The starting design is an 89-residue helical minibinder set against L-dopachrome isomerase from Alphaproteobacteria.

Target sequence: MPYLTVYTNVEAEDMTRLSELAAELTAKVLHKPVSYVVTNFIYNEAMAFGGKAQNKGALVELKSIGLGDKDKFVAEITAFLSEKLQISNTQNIAIALTDAPAPYTACAGRTFG

Starting binder sequence: SSPEERAYRIVVRMALRWAKARPGGKLPAEELTMVVYNGVSIVRNERGLSDEEFDAIVADHRRQLRDFRAPELERLLAEYERREAEELA

The binder meets the target with three helices. On helix 1, Met14, Arg17 and Trp18 lie against the target's loop from Cys107 to Gly113. Helix 2 crosses the site, with Met34, Tyr37 and Asn38 near the target's Met1, Lys32, Pro33 and Tyr36, and Ile42, Arg44 and Asn45 along its Ile65 to Gly68 loop. On helix 3, Asp51, Phe54 and Asp55 gather around the target's His31.

All structures and binding outcomes here are computed, and none has been tested by experiment. Each trial mutates the parent sequence, meaning the best binder so far, and a mutation is carried forward only if it improves on that parent.

Following Phe54Leu in trial 1, the complex shows essentially unchanged predicted binding. The phenylalanine on helix 3 rests against the target's His31, whereas the smaller leucine only grazes it. Full ring-to-ring contact therefore seems to add little in itself. The parent keeps Phe54.

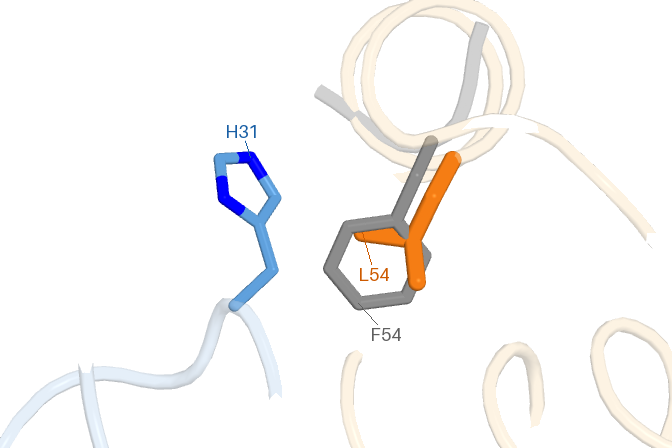
Phe54Leu beside the target's His31, with the old side chain in gray, the new one in orange and target residues in blue. Throughout, dashed lines are the polar contacts of just the one model drawn; the discussion ignores those that don't recur across predictions.

In trial 2, the Tyr37Arg variant is predicted to be a far weaker binder than the parent. Tyr37, on helix 2, lies against the target's Lys32 and Pro33, and with arginine the binder cannot be placed reliably. A likely reason is that a flat ring suits the proline and the lysine's hydrocarbon stem, while arginine brings positive charge toward that lysine.

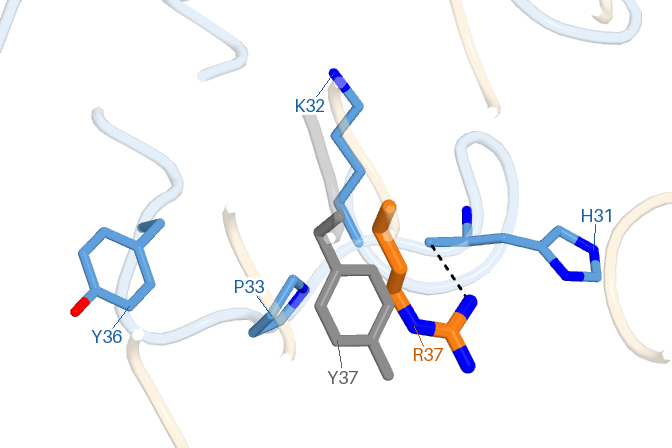
Tyr37Arg with the target's His31, Lys32, Pro33 and Tyr36.

The Met14Ile variant of trial 3 has a looser predicted grip on the target. Met14 reaches from helix 1 to the target's Phe112, and the isoleucine variant has no dependable pose. Both side chains are hydrophobic, so shape may be the issue: methionine is long and flexible, while isoleucine branches next to the backbone.

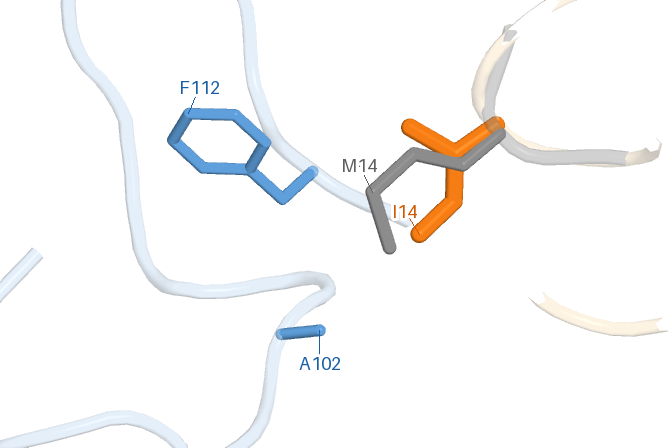
Met14Ile with the target's Ala102 and Phe112.

Following Arg44Asp in trial 4, predicted binding is about the same. On helix 2, the arginine hydrogen-bonds to the backbone of the target's Leu30 and leans on Gly68; aspartate merely brushes Gly68. The binder's Tyr37 gains contact with the target's His31, while Asp55 loses its hydrogen bond to it. The arginine's contacts appear dispensable in this setting, but without a gain Arg44 stays.

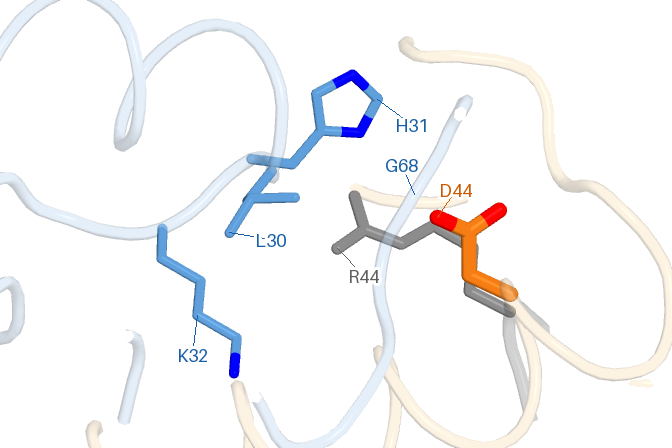
Arg44Asp with the target's Leu30, His31, Lys32 and Gly68.

The binder bearing Asn38Arg, in trial 5, is expected to stick far worse than the parent. Asn38, midway along helix 2, hydrogen-bonds to the backbone of the target's Met1 and touches Ile65. Arginine leaves the binding pose uncertain, perhaps because it is too long for the space and adds positive charge near the target's Lys32.

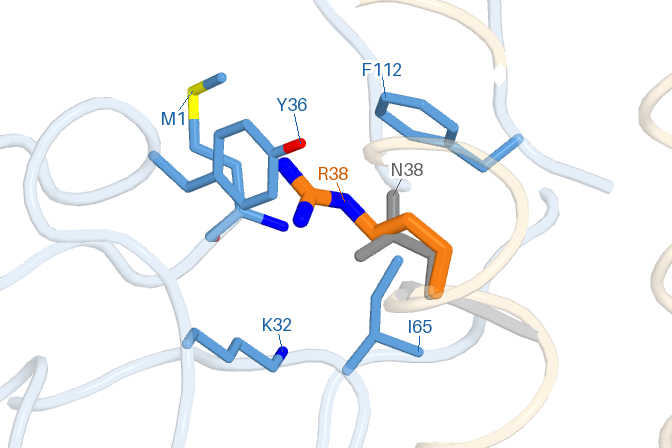
Asn38Arg with the target's Met1, Lys32, Tyr36, Ile65 and Phe112.

Following Asn38Leu and Arg44Ser together in trial 6, the complex shows impaired predicted binding, and no trustworthy pose emerges. Leucine cannot make the asparagine's side-chain hydrogen bond to the target's Met1, and serine is probably too short to reach Leu30. The tolerance of aspartate at binder position 44 casts suspicion on Asn38Leu, but neither mutation is tested alone.

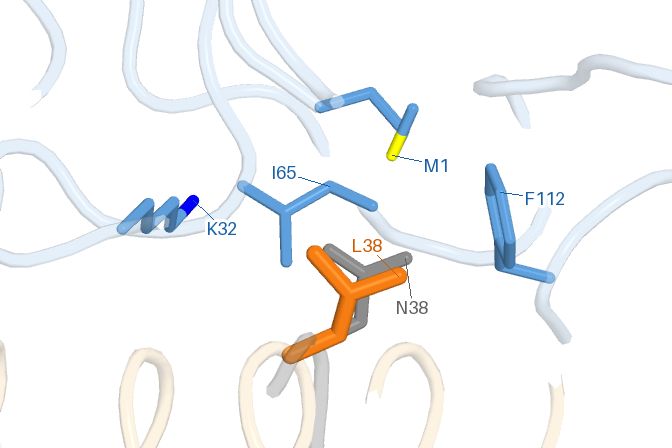
Asn38Leu with the target's Met1, Lys32, Ile65 and Phe112.

In trial 7, the Ala21Glu and Ile42Leu variant is a weaker predicted binder than the parent. Ala21, on helix 1, just reaches the target's Arg110, and Ile42, on helix 2, sits against its Ile65. Glutamate could in principle pair with the arginine, and leucine remains hydrophobic, yet the variant finds no reliable placement. Either mutation, or both, could be responsible.

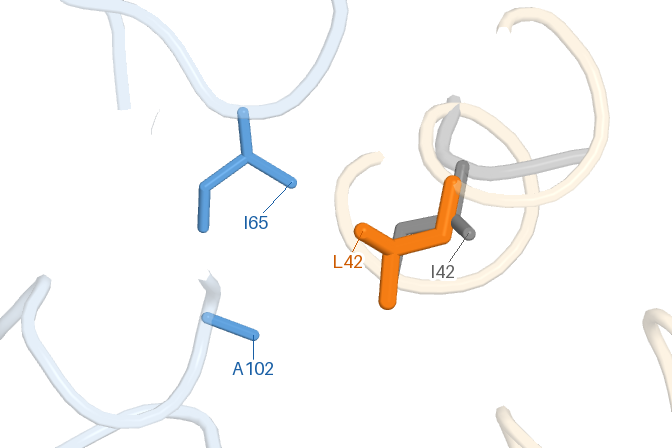
Ile42Leu with the target's Ile65 and Ala102.

With Met14Arg and Trp18Ile in trial 8, the modelled grip is far looser and the pose is unresolved. In the parent, Trp18 spreads over the target's Cys107, Ala108, Arg110 and Phe112 and hydrogen-bonds to the backbone of Thr111, while Met14 also meets Phe112. The pair removes a broad ring and puts charge beside a hydrophobic residue; their separate costs are unknown.

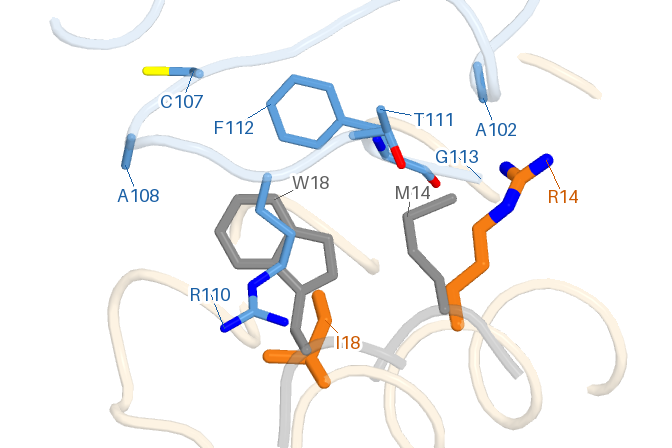
Trp18Ile and Met14Arg with the target's Ala102, Cys107, Ala108 and Arg110 through Gly113.

Following Phe54Tyr in trial 9, predicted binding is enhanced. Tyrosine keeps the ring contact with the target's His31 and adds a hydrogen bond to that residue's backbone. Since leucine and phenylalanine perform alike here, the hydroxyl is the probable source of the gain. Tyr54 enters the parent sequence.

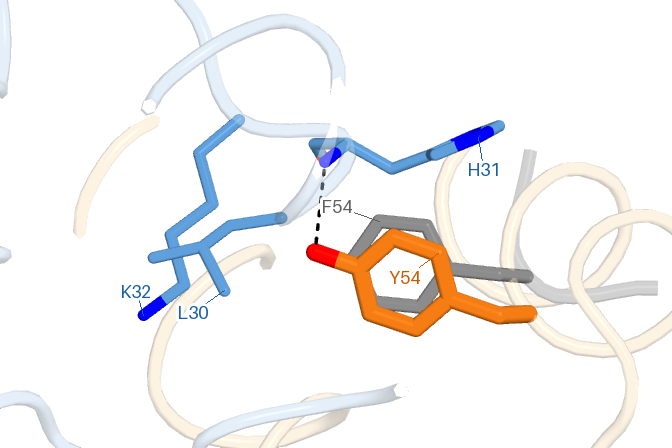
Phe54Tyr with the target's Leu30, His31 and Lys32.

The binder bearing Ser41His, in trial 10, is predicted to stick far worse than this new parent. Ser41, on helix 2, lightly touches the target's Lys32, Ile65 and Gly66, and histidine yields no credible pose. Light contact need not mean spare room, and the ring may simply not fit.

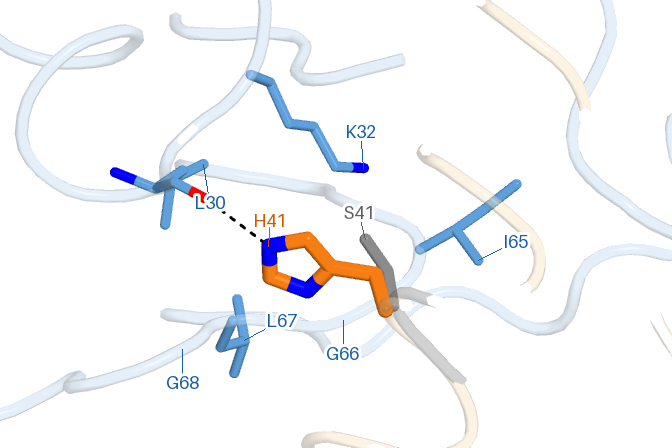
Ser41His with the target's Leu30, Lys32 and Ile65 through Gly68.

Following Met14Val in trial 11, the complex shows poorer predicted binding. Valine still meets the target's Phe112 and adds Gly113, but the binder's Arg17 stops packing against Gly113. The target's Tyr36 gains contact with the binder's Tyr37 while losing Thr33 and a backbone hydrogen bond from Glu30. Together with the isoleucine result, this suggests that short, branched side chains seat the binder less well than methionine.

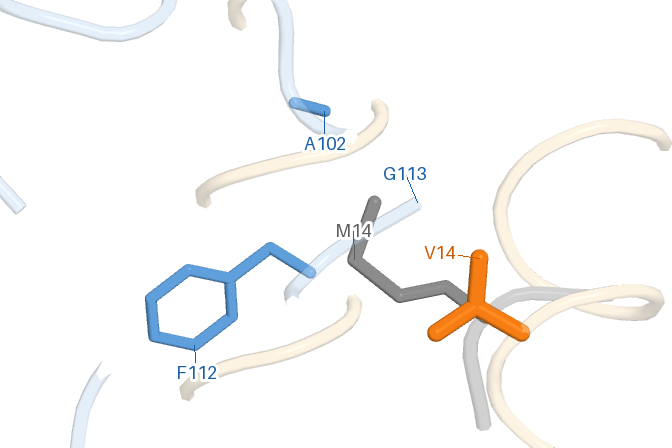
Met14Val with the target's Ala102, Phe112 and Gly113.

In trial 12, the Arg44Ile variant is computed to be a far weaker binder, with no well-defined pose. Isoleucine cannot hydrogen-bond to the target's Leu30 backbone, but the tolerated aspartate also lacks that bond. A branched hydrophobic group may be unwelcome in this polar spot, although aspartate was tried in an earlier parent.

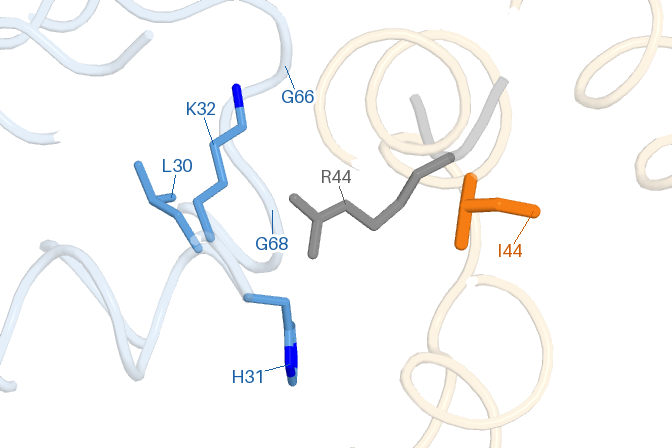
Arg44Ile with the target's Leu30, His31, Lys32, Gly66 and Gly68.

The Asp55Tyr variant of trial 13 has a looser predicted grip than the parent. Like aspartate, tyrosine hydrogen-bonds from helix 3 to the target's His31, and it also lies against that residue. The binder's Asn38 even gains a hydrogen bond to the target's Lys32. These contacts do not explain the decline.

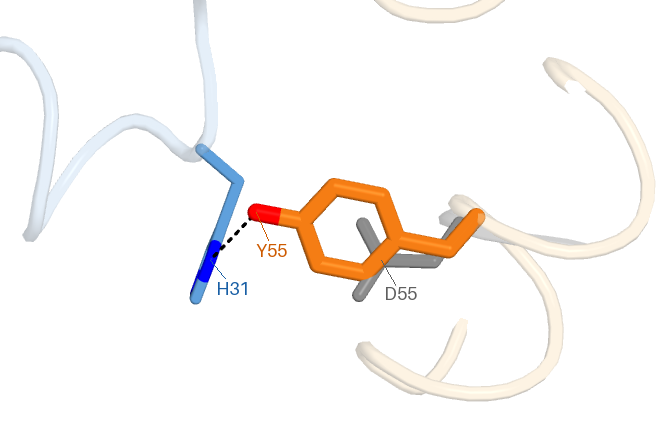
Asp55Tyr with the target's His31.

Following Asn45Glu in trial 14, predicted binding is enhanced. On helix 2, the asparagine touches the target's Gly66 and hydrogen-bonds to Asp99 and the backbones of Leu67 and Gly68. The longer glutamate keeps the Gly66 and Leu67 interactions, gives up the other hydrogen bonds and forms a salt bridge with the target's Lys70. That pairing apparently outweighs lying against the like-charged Asp99. Glu45 is carried forward.

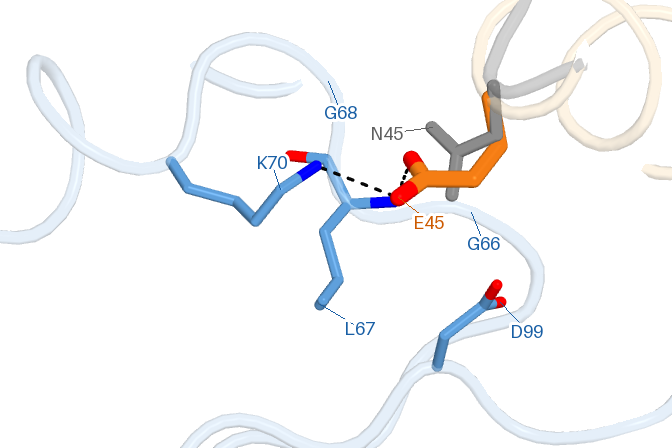
Asn45Glu with the target's Gly66, Leu67, Gly68, Lys70 and Asp99.

The binder bearing Tyr54Ala, in trial 15, is expected to stick far worse than the parent. Alanine loses the tyrosine's hold on the target's His31 and makes no lasting target contact. The binder's Arg44 also lets go of the target's Leu30 and Gly68, so bulk at position 54 may help support neighboring parts of the interface.

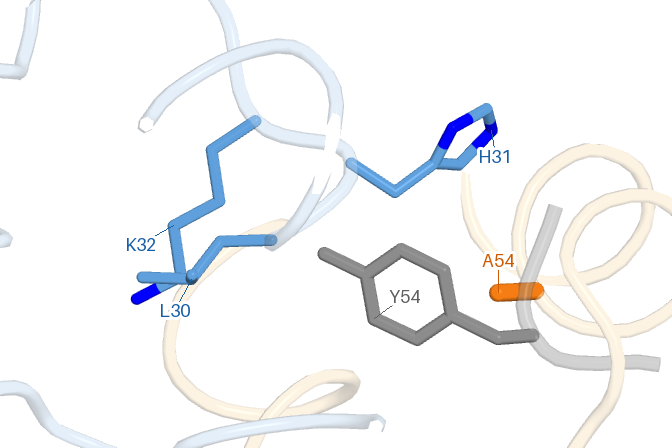
Tyr54Ala with the target's Leu30, His31 and Lys32.

Following Leu27Pro and Thr33Gly in trial 16, the complex shows improved predicted binding. Binder position 27 lies in a loop and makes no persistent target contact with either residue. On helix 2, glycine gives up most of the threonine's contact with the target's Tyr36, which the binder's Tyr37 now meets, and Asn38 gains a hydrogen bond to the target's Lys32. Proline may stiffen the loop and glycine may let the helix settle, but the credit cannot be divided. Both join the parent.

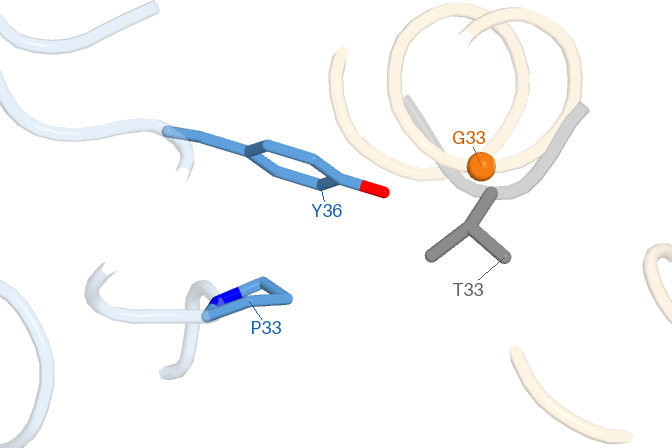
Thr33Gly with the target's Pro33 and Tyr36.

In trial 17, the Ser41Phe variant is a far weaker predicted binder. Where serine makes only light contact, phenylalanine presses against the target's Lys32, Gly66 and Gly68. Meanwhile the binder's Tyr37 and Asn38 lose their interactions with Lys32, and Arg44 its hydrogen bond to the target's Leu30. As with histidine, a ring here seems to crowd out better contacts.

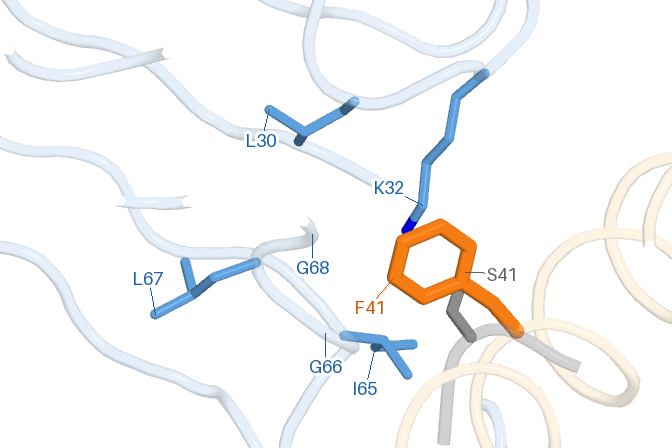
Ser41Phe with the target's Leu30, Lys32 and Ile65 through Gly68.

The Trp18Arg variant of trial 18 has a looser modelled grip. Arginine hydrogen-bonds to the backbones of the target's Cys107, Arg110 and Thr111 and still lies against Arg110 and Phe112, but lacks the tryptophan's packing on Cys107 and Ala108. The binder's Arg17 now sits near the like-charged Arg110, and Glu45 stops packing against the target's Asp99. The added hydrogen bonds apparently cannot offset lost aromatic surface and crowded positive charge.

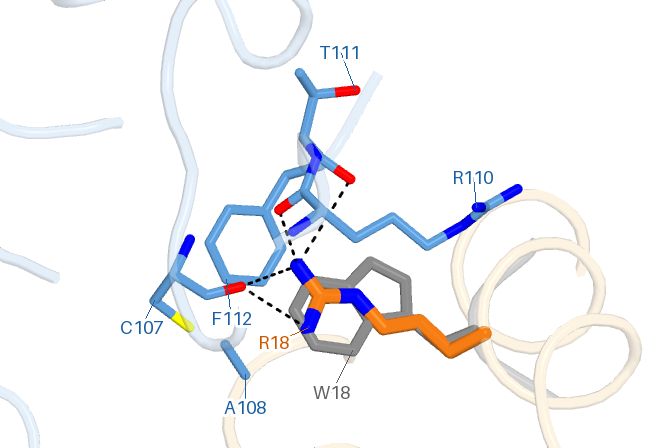
Trp18Arg with the target's Cys107, Ala108, Arg110, Thr111 and Phe112.

The best design overall comes from trial 16 and carries Leu27Pro, Thr33Gly, Asn45Glu and Phe54Tyr. Its interface is modelled with confidence, and it is predicted to bind far better than the starting design.

Final binder sequence: SSPEERAYRIVVRMALRWAKARPGGKPPAEELGMVVYNGVSIVREERGLSDEEYDAIVADHRRQLRDFRAPELERLLAEYERREAEELA

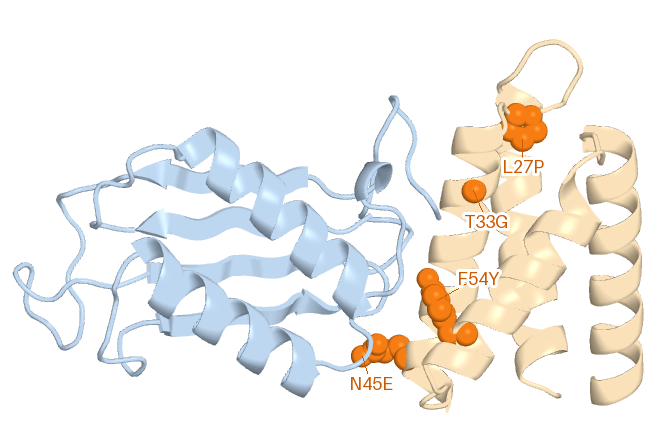
The whole final complex, with the target in pale blue, the binder in pale orange and side chains that differ from the start as orange spheres.

Against this target, the predictions favor tryptophan at binder position 18 and flexible methionine at 14 to cover the loop around the target's Phe112. On helix 2, they favor tyrosine at 37 against the target's Lys32 and Pro33, compact, polar asparagine at 38, a small residue at 41, a polar one at 44, and glutamate at 45 to reach the target's Lys70. On helix 3, they favor tyrosine at 54 and aspartate at 55, both hydrogen-bonding to the target's His31. Pro27 and Gly33 are supported as a pair. The binder's Arg17, Met34 and Ile42 also form part of the interface, though none is tested alone.

The predictions disfavor arginine at binder positions 18, 37 and 38, rings at 41, valine or isoleucine at 14, isoleucine at 44, alanine at 54 and tyrosine at 55. Extra contact alone does not ensure better predicted binding; a well-placed hydroxyl or charge that leaves the neighboring interactions intact does better.